# Editing a nanobody against an archaeal nucleotidyl transferase domain protein

The starting design was a 115-residue nanobody (VHH) set against an archaeal polymerase nucleotidyl transferase domain-containing protein. All structures and changes in binding described here were computed, not measured.

Target sequence: MDNKKKVLRILFENPTYSFHLRELARKGKVHPNSLIKITDELKSEGIVTKNKKKHLIEIKLNLENEKTIFVKKIENLKGVFDSGLLTYLKEKYSPSSITLIGSYSRGEDIEKSDIDIVISSETKKQFDLDRFEKKLKRKIHILIPSKKDITREFFNNLINGVTLYGGIKNEAI

Starting binder: QVQLVESGGALVQPGGSLRLSCAASGFIIRYYAIRWYRQAPGKEREWVAGMLQGPRYMSYEDSVKGRFTISRDDARNTVYLQMNSLKPEDTAVYYCNVELGEDYWGQGTQVTVSS

Co-folded model of the target and the binder:
Amino acid sequence: MDNKKKVLRILFENPTYSFHLRELARKGKVHPNSLIKITDELKSEGIVTKNKKKHLIEIKLNLENEKTIFVKKIENLKGVFDSGLLTYLKEKYSPSSITLIGSYSRGEDIEKSDIDIVISSETKKQFDLDRFEKKLKRKIHILIPSKKDITREFFNNLINGVTLYGGIKNEAI
Amino acid sequence: QVQLVESGGALVQPGGSLRLSCAASGFIIRYYAIRWYRQAPGKEREWVAGMLQGPRYMSYEDSVKGRFTISRDDARNTVYLQMNSLKPEDTAVYYCNVELGEDYWGQGTQVTVSS
């Protein structure tokens, strides 16, 4: 993973936190000179803000910028694929579909937000997800609705989510 | 052994309130979708409210929206149905339901709304 991607991941995992430059460099295991370049680039892209007061530099996500939310949404999706979670869920549930919903699917998650995943499956059992929760820095909730659980309101959540596998079938209406 | 036990049904006047409980044993209630149904005399059992896994996904039949609230107490392994502004048409036997490969039902609790 390149250093810019490492820095972005840390920022998106901590979307409301203001980092000092040295703190972010330590967390990302990135040389300070490289971090200065990376954060200057991210600022020019509108993804972060940098506040410099005397010798203190604070860096935080620019959540007011639509581009930031869109880039965060893409990185959230990539994180789910790279974690191996999708492959694991396919093996455990033999599903007809897997859909990411809620704030995480929209790049609008914060530190306490959950990753909500809807699985269409006859398997209703829950499985241990600790290793994926550690990788993604979020609690994961697996929602396994039956046909009778699919209200109009819940269906709207599904169609506004991101289908990661298979497809949403019309019988859910 | 999977078991659901409803309680809290009573006779109440129109406009009144009741809180139904569904105590679960043999499984961890927060890991499954839990539903309330009701059956009025001579009618088919109808869905009233549901709560999916986790804290955020509750849904309600249109006629009870704004009057009924489903909630869960994970420590007590219990689901609740708070029923406010009760009407005569809410009179029914109320059941909770879980699906664990097959459907499990409680024995029901009678709610009667009458002056």

Numbering runs sequentially along each chain and follows no antibody scheme.

In the binder's CDR2, L52 lay against target P145, D149 and F154, while Q53 hydrogen-bonded to the backbone of target I144. Binder R56 formed salt bridges with target D114 and D116, and binder Y57 covered target I101, L143 and F154 while hydrogen-bonding to D116.

In CDR1, Y31 and Y32 met target Q126 and K124, respectively, and binder R35 paired with target D149 beside the positively charged K148. In CDR3, E99 hydrogen-bonded to target S146, and binder D103 paired with target K148.

Each variant was made from the best design so far, called the parent, and compared with it.

## CDR1 and CDR2 around target D149 and F154

For predicted binding to the target, Y32->D/A33->F was very harmful. Binder Y32 had rested on target K124, while binder A33 only grazed target D149. The variant could not be placed reliably, so its contacts were unknown. Losing one ring's packing or forcing another into a small space may have been responsible.

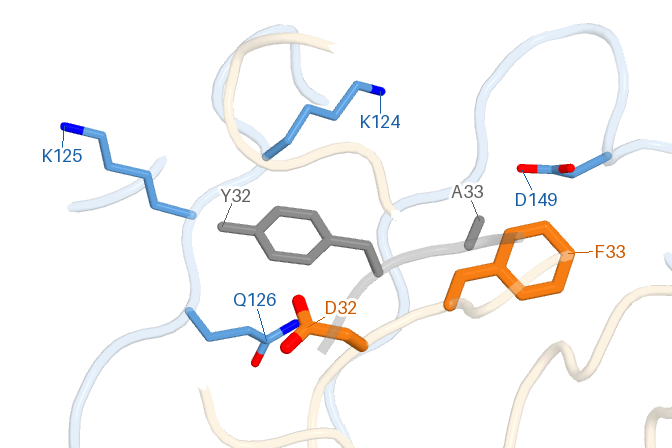
Y32->D/A33->F near target K124, Q126 and D149, with old side chains gray, new ones orange and target residues blue. Dashes in these pictures mark polar contacts in a single prediction; only those that persist from model to model count as bonds in the text.

Adding L52->D/G54->L/S59->R was expected to make binding much weaker. No dependable binding position emerged. Aspartate at binder position 52 would bring a negative charge toward target D149 and remove nonpolar contact with P145 and F154, although the added bulk at binder positions 54 and 59 could also have interfered.

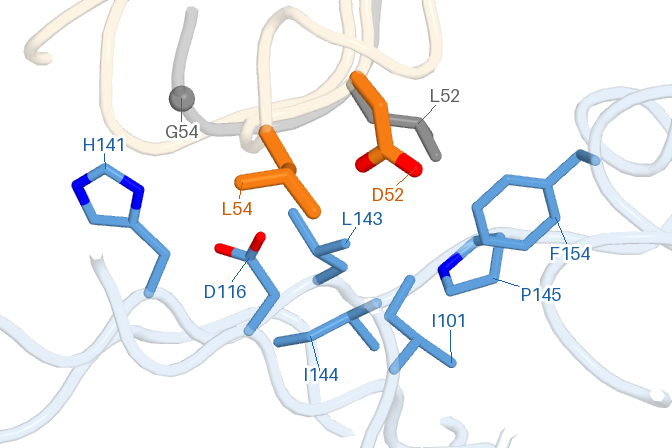
L52->D/G54->L laid onto the parent's pose, near target H141, P145 and F154.

With L52->F/Y57->H, the modelled binder appeared to bind far less tightly. Both original side chains had touched target F154, and the variant's placement was uncertain. Phenylalanine may have been too large for the leucine site, or histidine too small and polar to replace tyrosine.

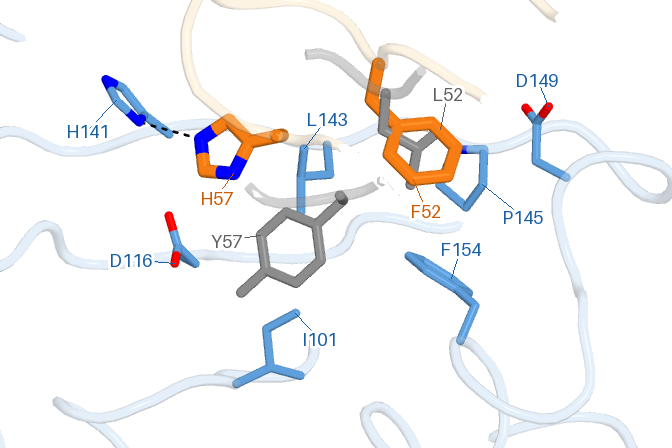
L52->F/Y57->H beside target D116, L143, P145 and F154.

R35->Y/L100->D was predicted to benefit binding, and this variant became the parent. Binder Y35 lay against target K148 and D149, replacing the salt bridge to D149 with a hydrogen bond. This plausibly kept a polar partner for the aspartate while removing repulsion from the lysine. Binder D100 only brushed target K124 to Q126, but its share could not be separated. Elsewhere, binder W47 gained contact with target K148, while binder Y32, S59 and E99 lost contacts.

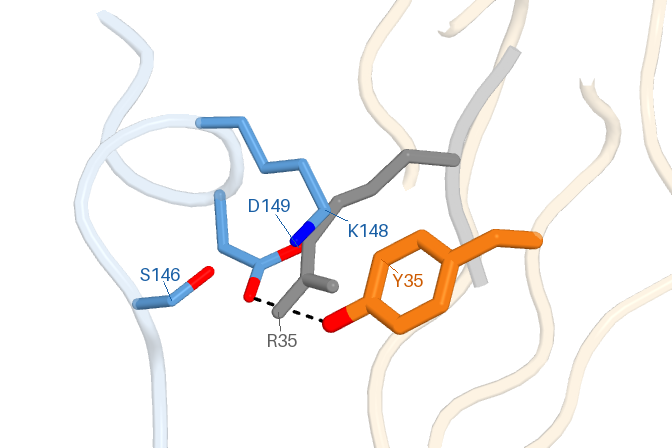
R35->Y beside target S146, K148 and D149.

Adding R56->G/Y57->I made computed binding much weaker. In the parent, R56 had paired with target D114 and D116, and binder Y57 had covered the neighbouring hydrophobic patch. The variant had no trustworthy pose, perhaps because it gave up both the charge and the aromatic ring.

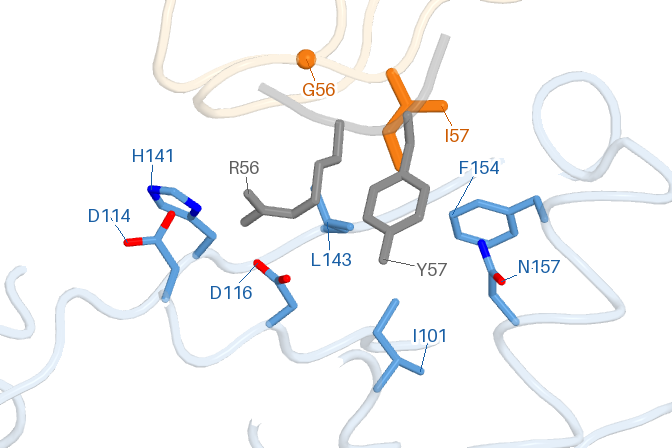
R56->G/Y57->I near target D114, D116, L143 and F154.

With R30->H/Y35->P, the binder was predicted to hold the target far less tightly. Binder R30 had sat near a like charge, target K139, but any relief there did not yield a credible complex. Proline could not reproduce tyrosine's hydrogen bond to target D149 and may also have distorted the binder's backbone.

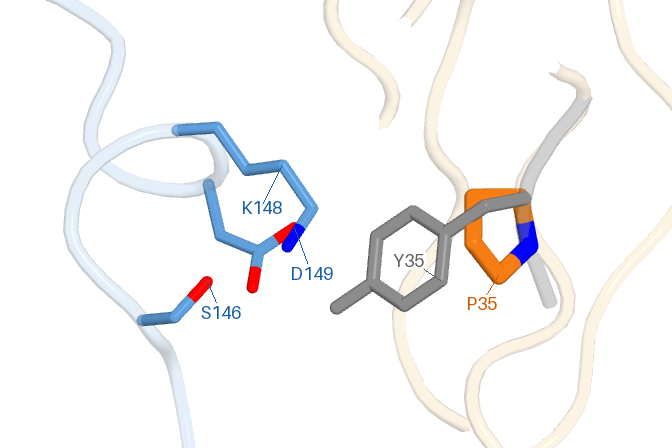
Y35->P laid onto the parent's pose, beside target S146, K148 and D149.

## Along the target strand at H141

For modelled binding, Y32->Q/G54->S was beneficial, and both edits were carried forward. Binder S54 settled against target H141, which glycine had hardly reached, whereas binder Q32 made no lasting contact. Some packing was lost, between binder Y31 and target Q126 and between binder R56 and target D114. Filling the space beside H141 was a plausible source of the gain, though neither edit was tried alone.

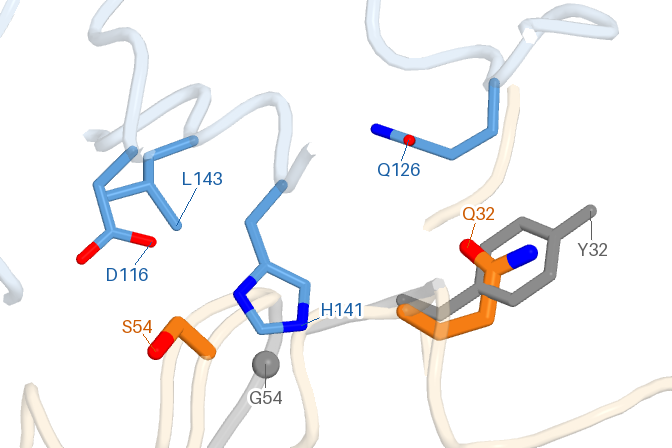
Y32->Q/G54->S with target Q126, H141 and L143.

Adding Y35->S/Q53->L/E99->Y was expected to weaken binding greatly. The replaced residues had supplied, in order, a hydrogen bond to target D149, another to the backbone of I144, and a salt bridge to K148. No reliable pose remained. Serine's short reach, leucine's nonpolar side chain and tyrosine's lack of charge could each have contributed.

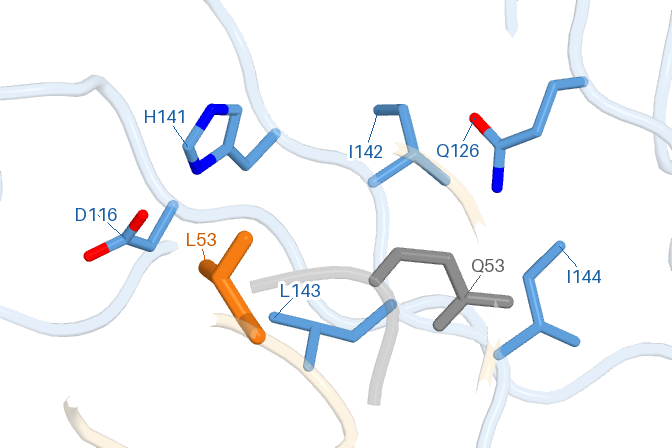
Q53->L beside target H141, I142, L143 and I144.

With S54->H/Y57->F/G101->D, the modelled binder appeared to bind about as tightly, so the parent stayed. Binder H54 still leaned on target H141, and binder F57 kept the ring's packing without the hydrogen bond to target D116. Binder D101 gained a salt bridge to target K125. Elsewhere, binder E99 gained a hydrogen bond and S59 lost one. These changes may have balanced out, or each may have mattered little.

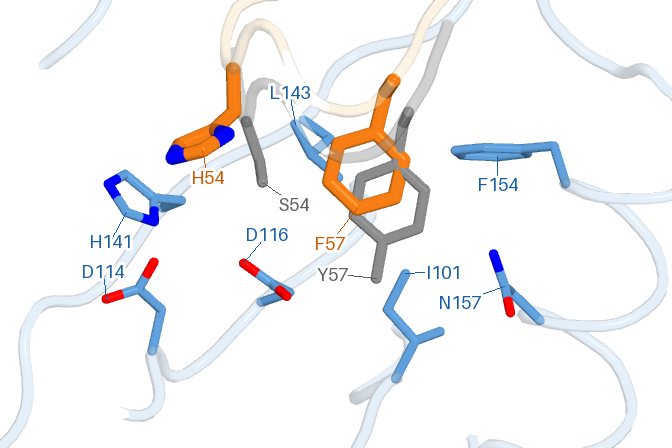
S54->H/Y57->F near target D116, H141, L143 and F154.

For predicted binding, S54->T/S59->H/E99->L was very damaging. In the parent, S59 had hydrogen-bonded to the backbone of target K148, and binder E99 had paired with that lysine's charge. The variant could not be positioned with confidence. Loosening the hold on K148 offered one explanation, and crowding of branched threonine against target H141 another.

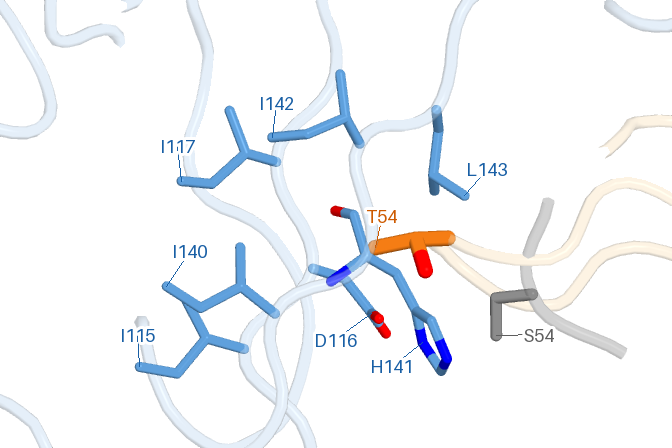
S54->T laid onto the parent's pose, near target D116, H141 and L143.

## The acidic pair and the hydrophobic patch

Adding R56->K/Y57->F made essentially no difference to computed binding, and the edits were not kept. Binder K56 retained the salt bridge to target D116 but not to D114. Binder F57 still covered target I101, L143 and F154, suggesting that the ring mattered more than tyrosine's hydroxyl.

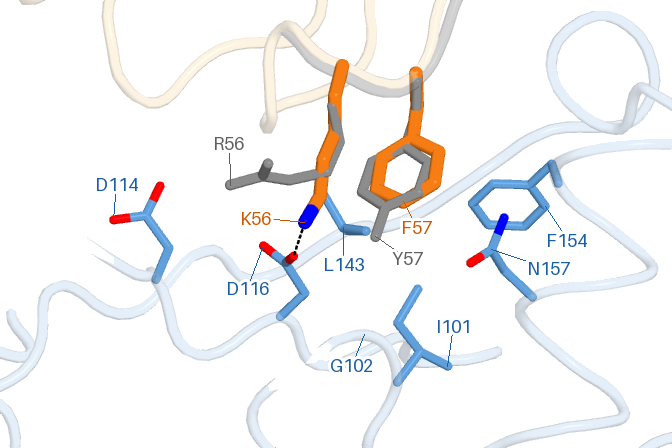
R56->K/Y57->F beside target I101, D114, D116 and F154.

With L52->F/Y57->N, the binder was expected to bind far less tightly. It found no convincing position on the target. Asparagine offered little nonpolar surface for target L143 and F154, and phenylalanine may have crowded leucine's place by target P145. Because L52->F again came with an edit at binder position 57, its own cost remained unknown.

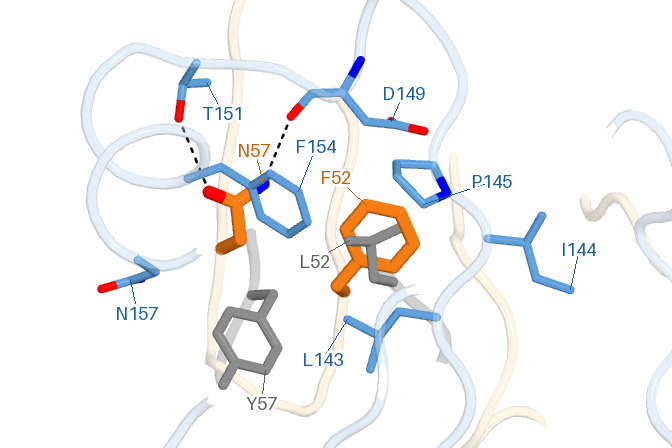
L52->F/Y57->N near target L143, P145, D149 and F154.

For binding in the model, R56->Y/Y57->F was harmful. Binder F57 stayed on the hydrophobic patch, but Y56 made no stable contact in place of the salt bridges to target D114 and D116. This variant differed from R56->K/Y57->F only at position 56, so the comparison pointed to a preference for positive charge there.

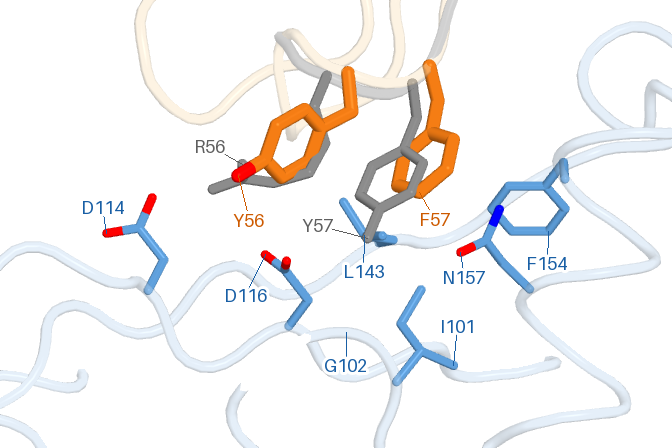
R56->Y/Y57->F beside target D114, D116, L143 and F154.

## The target's K124 loop and the CDR2 contacts

Adding Y31->R/S54->H/G101->D made predicted binding tighter, giving a new parent. Binder R31 lay along target Q126, which Y31 had by then only skimmed. Binder H54 rested on target H141, and binder D101 hydrogen-bonded to the backbone of target K124. The latter two edits had been neutral alongside Y57->F, so the advantage may have come from R31, from keeping Y57, or from the combination.

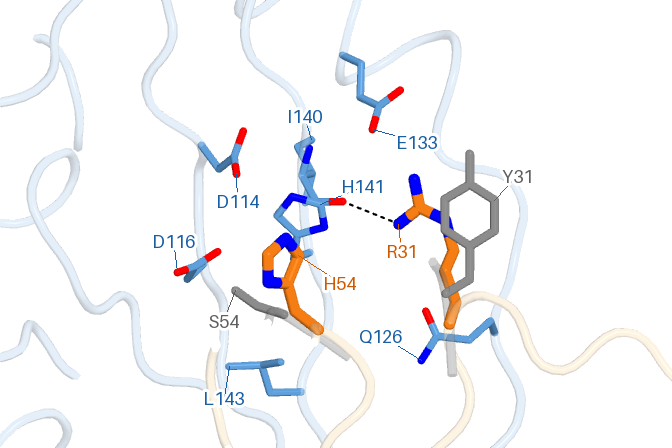
Y31->R/S54->H with target Q126, E133 and H141.

With R56->L/Y57->F/S59->R, the modelled binder appeared to hold on far less tightly. Its pose was unresolved. Since F57 had been tolerated before, the other edits were likelier causes: leucine could not pair with target D114 and D116, and arginine would put a long, positive side chain near target K148.

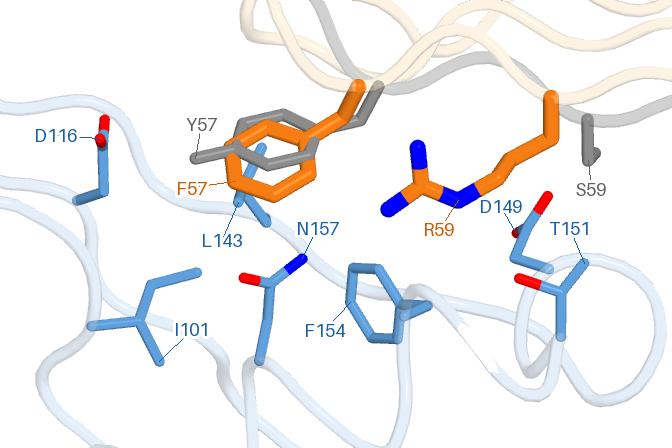
Y57->F/S59->R near target L143, D149, T151 and F154.

For computed binding, Y57->M/E99->D was very harmful. Binder M57 touched the same target residues as tyrosine but lost the hydrogen bond to D116, and the shorter binder D99 paired with target K124 instead of K148. Binder R56, though unedited, lost its salt bridges to target D114 and D116. A rigid ring at position 57 may have helped to position its neighbour, although the shift in CDR3 could also have been costly.

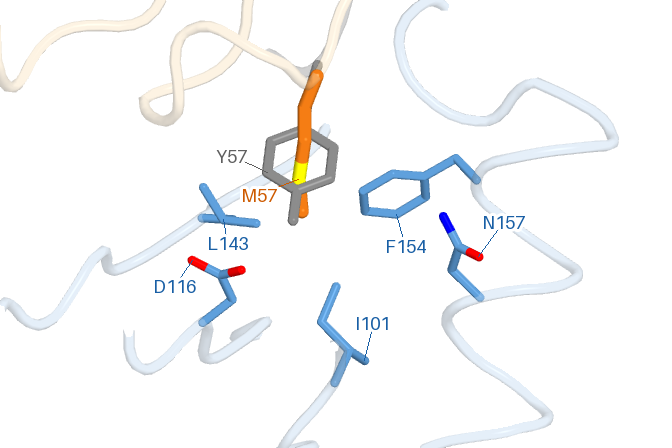
Y57->M beside target I101, D116, L143 and F154.

Adding P55->G/R56->K/Y57->F was predicted to tighten binding, and the variant became the parent. Binder K56 now paired with both target D114 and D116, and binder F57 reached target N157 as well as I101, L143 and F154. Neither proline nor glycine at binder position 55 held a steady contact. R56->K/Y57->F had been neutral earlier, so glycine may have let the loop settle more favorably, but the parent had also changed in between.

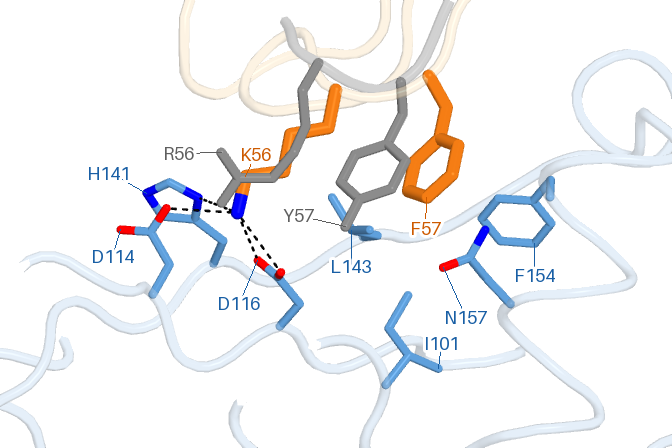
R56->K/Y57->F with target D114, D116, F154 and N157.

With L52->Y/E99->W/D101->Y, the binder was expected to bind much less tightly. No well-defined complex emerged. Large rings replaced the leucine beside target P145 and F154, the glutamate that engaged target S146 and K148, and the aspartate bonded to the backbone of target K124. Crowding and lost polar contacts were both plausible causes.

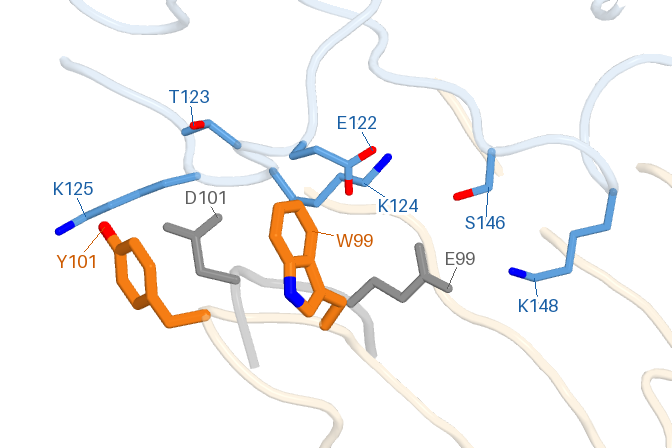
E99->W/D101->Y laid onto the parent's pose, near target K124, S146 and K148.

## What the target wants from a binder

The best design was the parent produced by P55->G/R56->K/Y57->F. Relative to the start it carried Y31->R/Y32->Q/R35->Y/G54->H/P55->G/R56->K/Y57->F/L100->D/G101->D. Its predicted binding was far better, and its interface was modelled with confidence.

Final binder: QVQLVESGGALVQPGGSLRLSCAASGFIIRRQAIYWYRQAPGKEREWVAGMLQHGKFMSYEDSVKGRFTISRDDARNTVYLQMNSLKPEDTAVYYCNVEDDEDYWGQGTQVTVSS

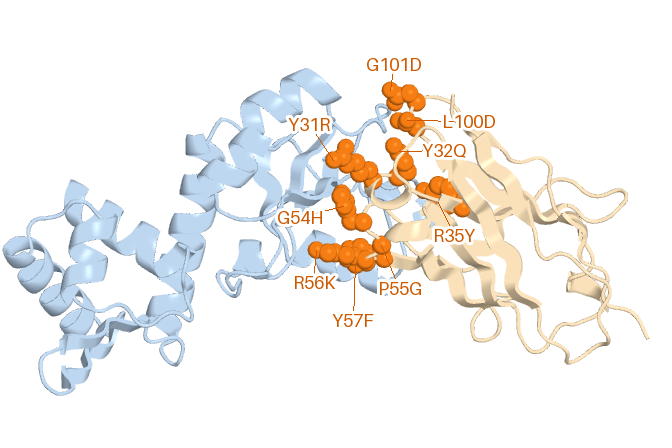
The final complex, with the target pale blue, the binder pale orange and side chains that differ from the start as orange spheres.

The predictions favored an interface centred on CDR2. Binder position 57 suited phenylalanine or tyrosine over target I101, L143 and F154, and binder position 56 suited lysine or arginine facing target D114 and D116. Beside them, the best design kept L52 against target P145 and F154, and binder Q53 bonded to the backbone of target I144. Serine or histidine at binder position 54 provided contact with target H141.

Around target K148 and D149, the predictions favored a neutral, hydrogen-bonding tyrosine at binder position 35, a small serine at 59 and a glutamate at 99, supported by framework W47. At the target's K124 to Q126 loop, binder R31 and D101 added packing and a backbone hydrogen bond.

The predictions disfavored variants that removed the positive charge at binder position 56, put histidine or a nonaromatic residue at 57, placed a ring or an acid at 52, enlarged S59, or replaced Y35 or E99. Because every variant combined edits, most of these preferences were inferred from recurring patterns, with the charge at position 56 the most directly supported.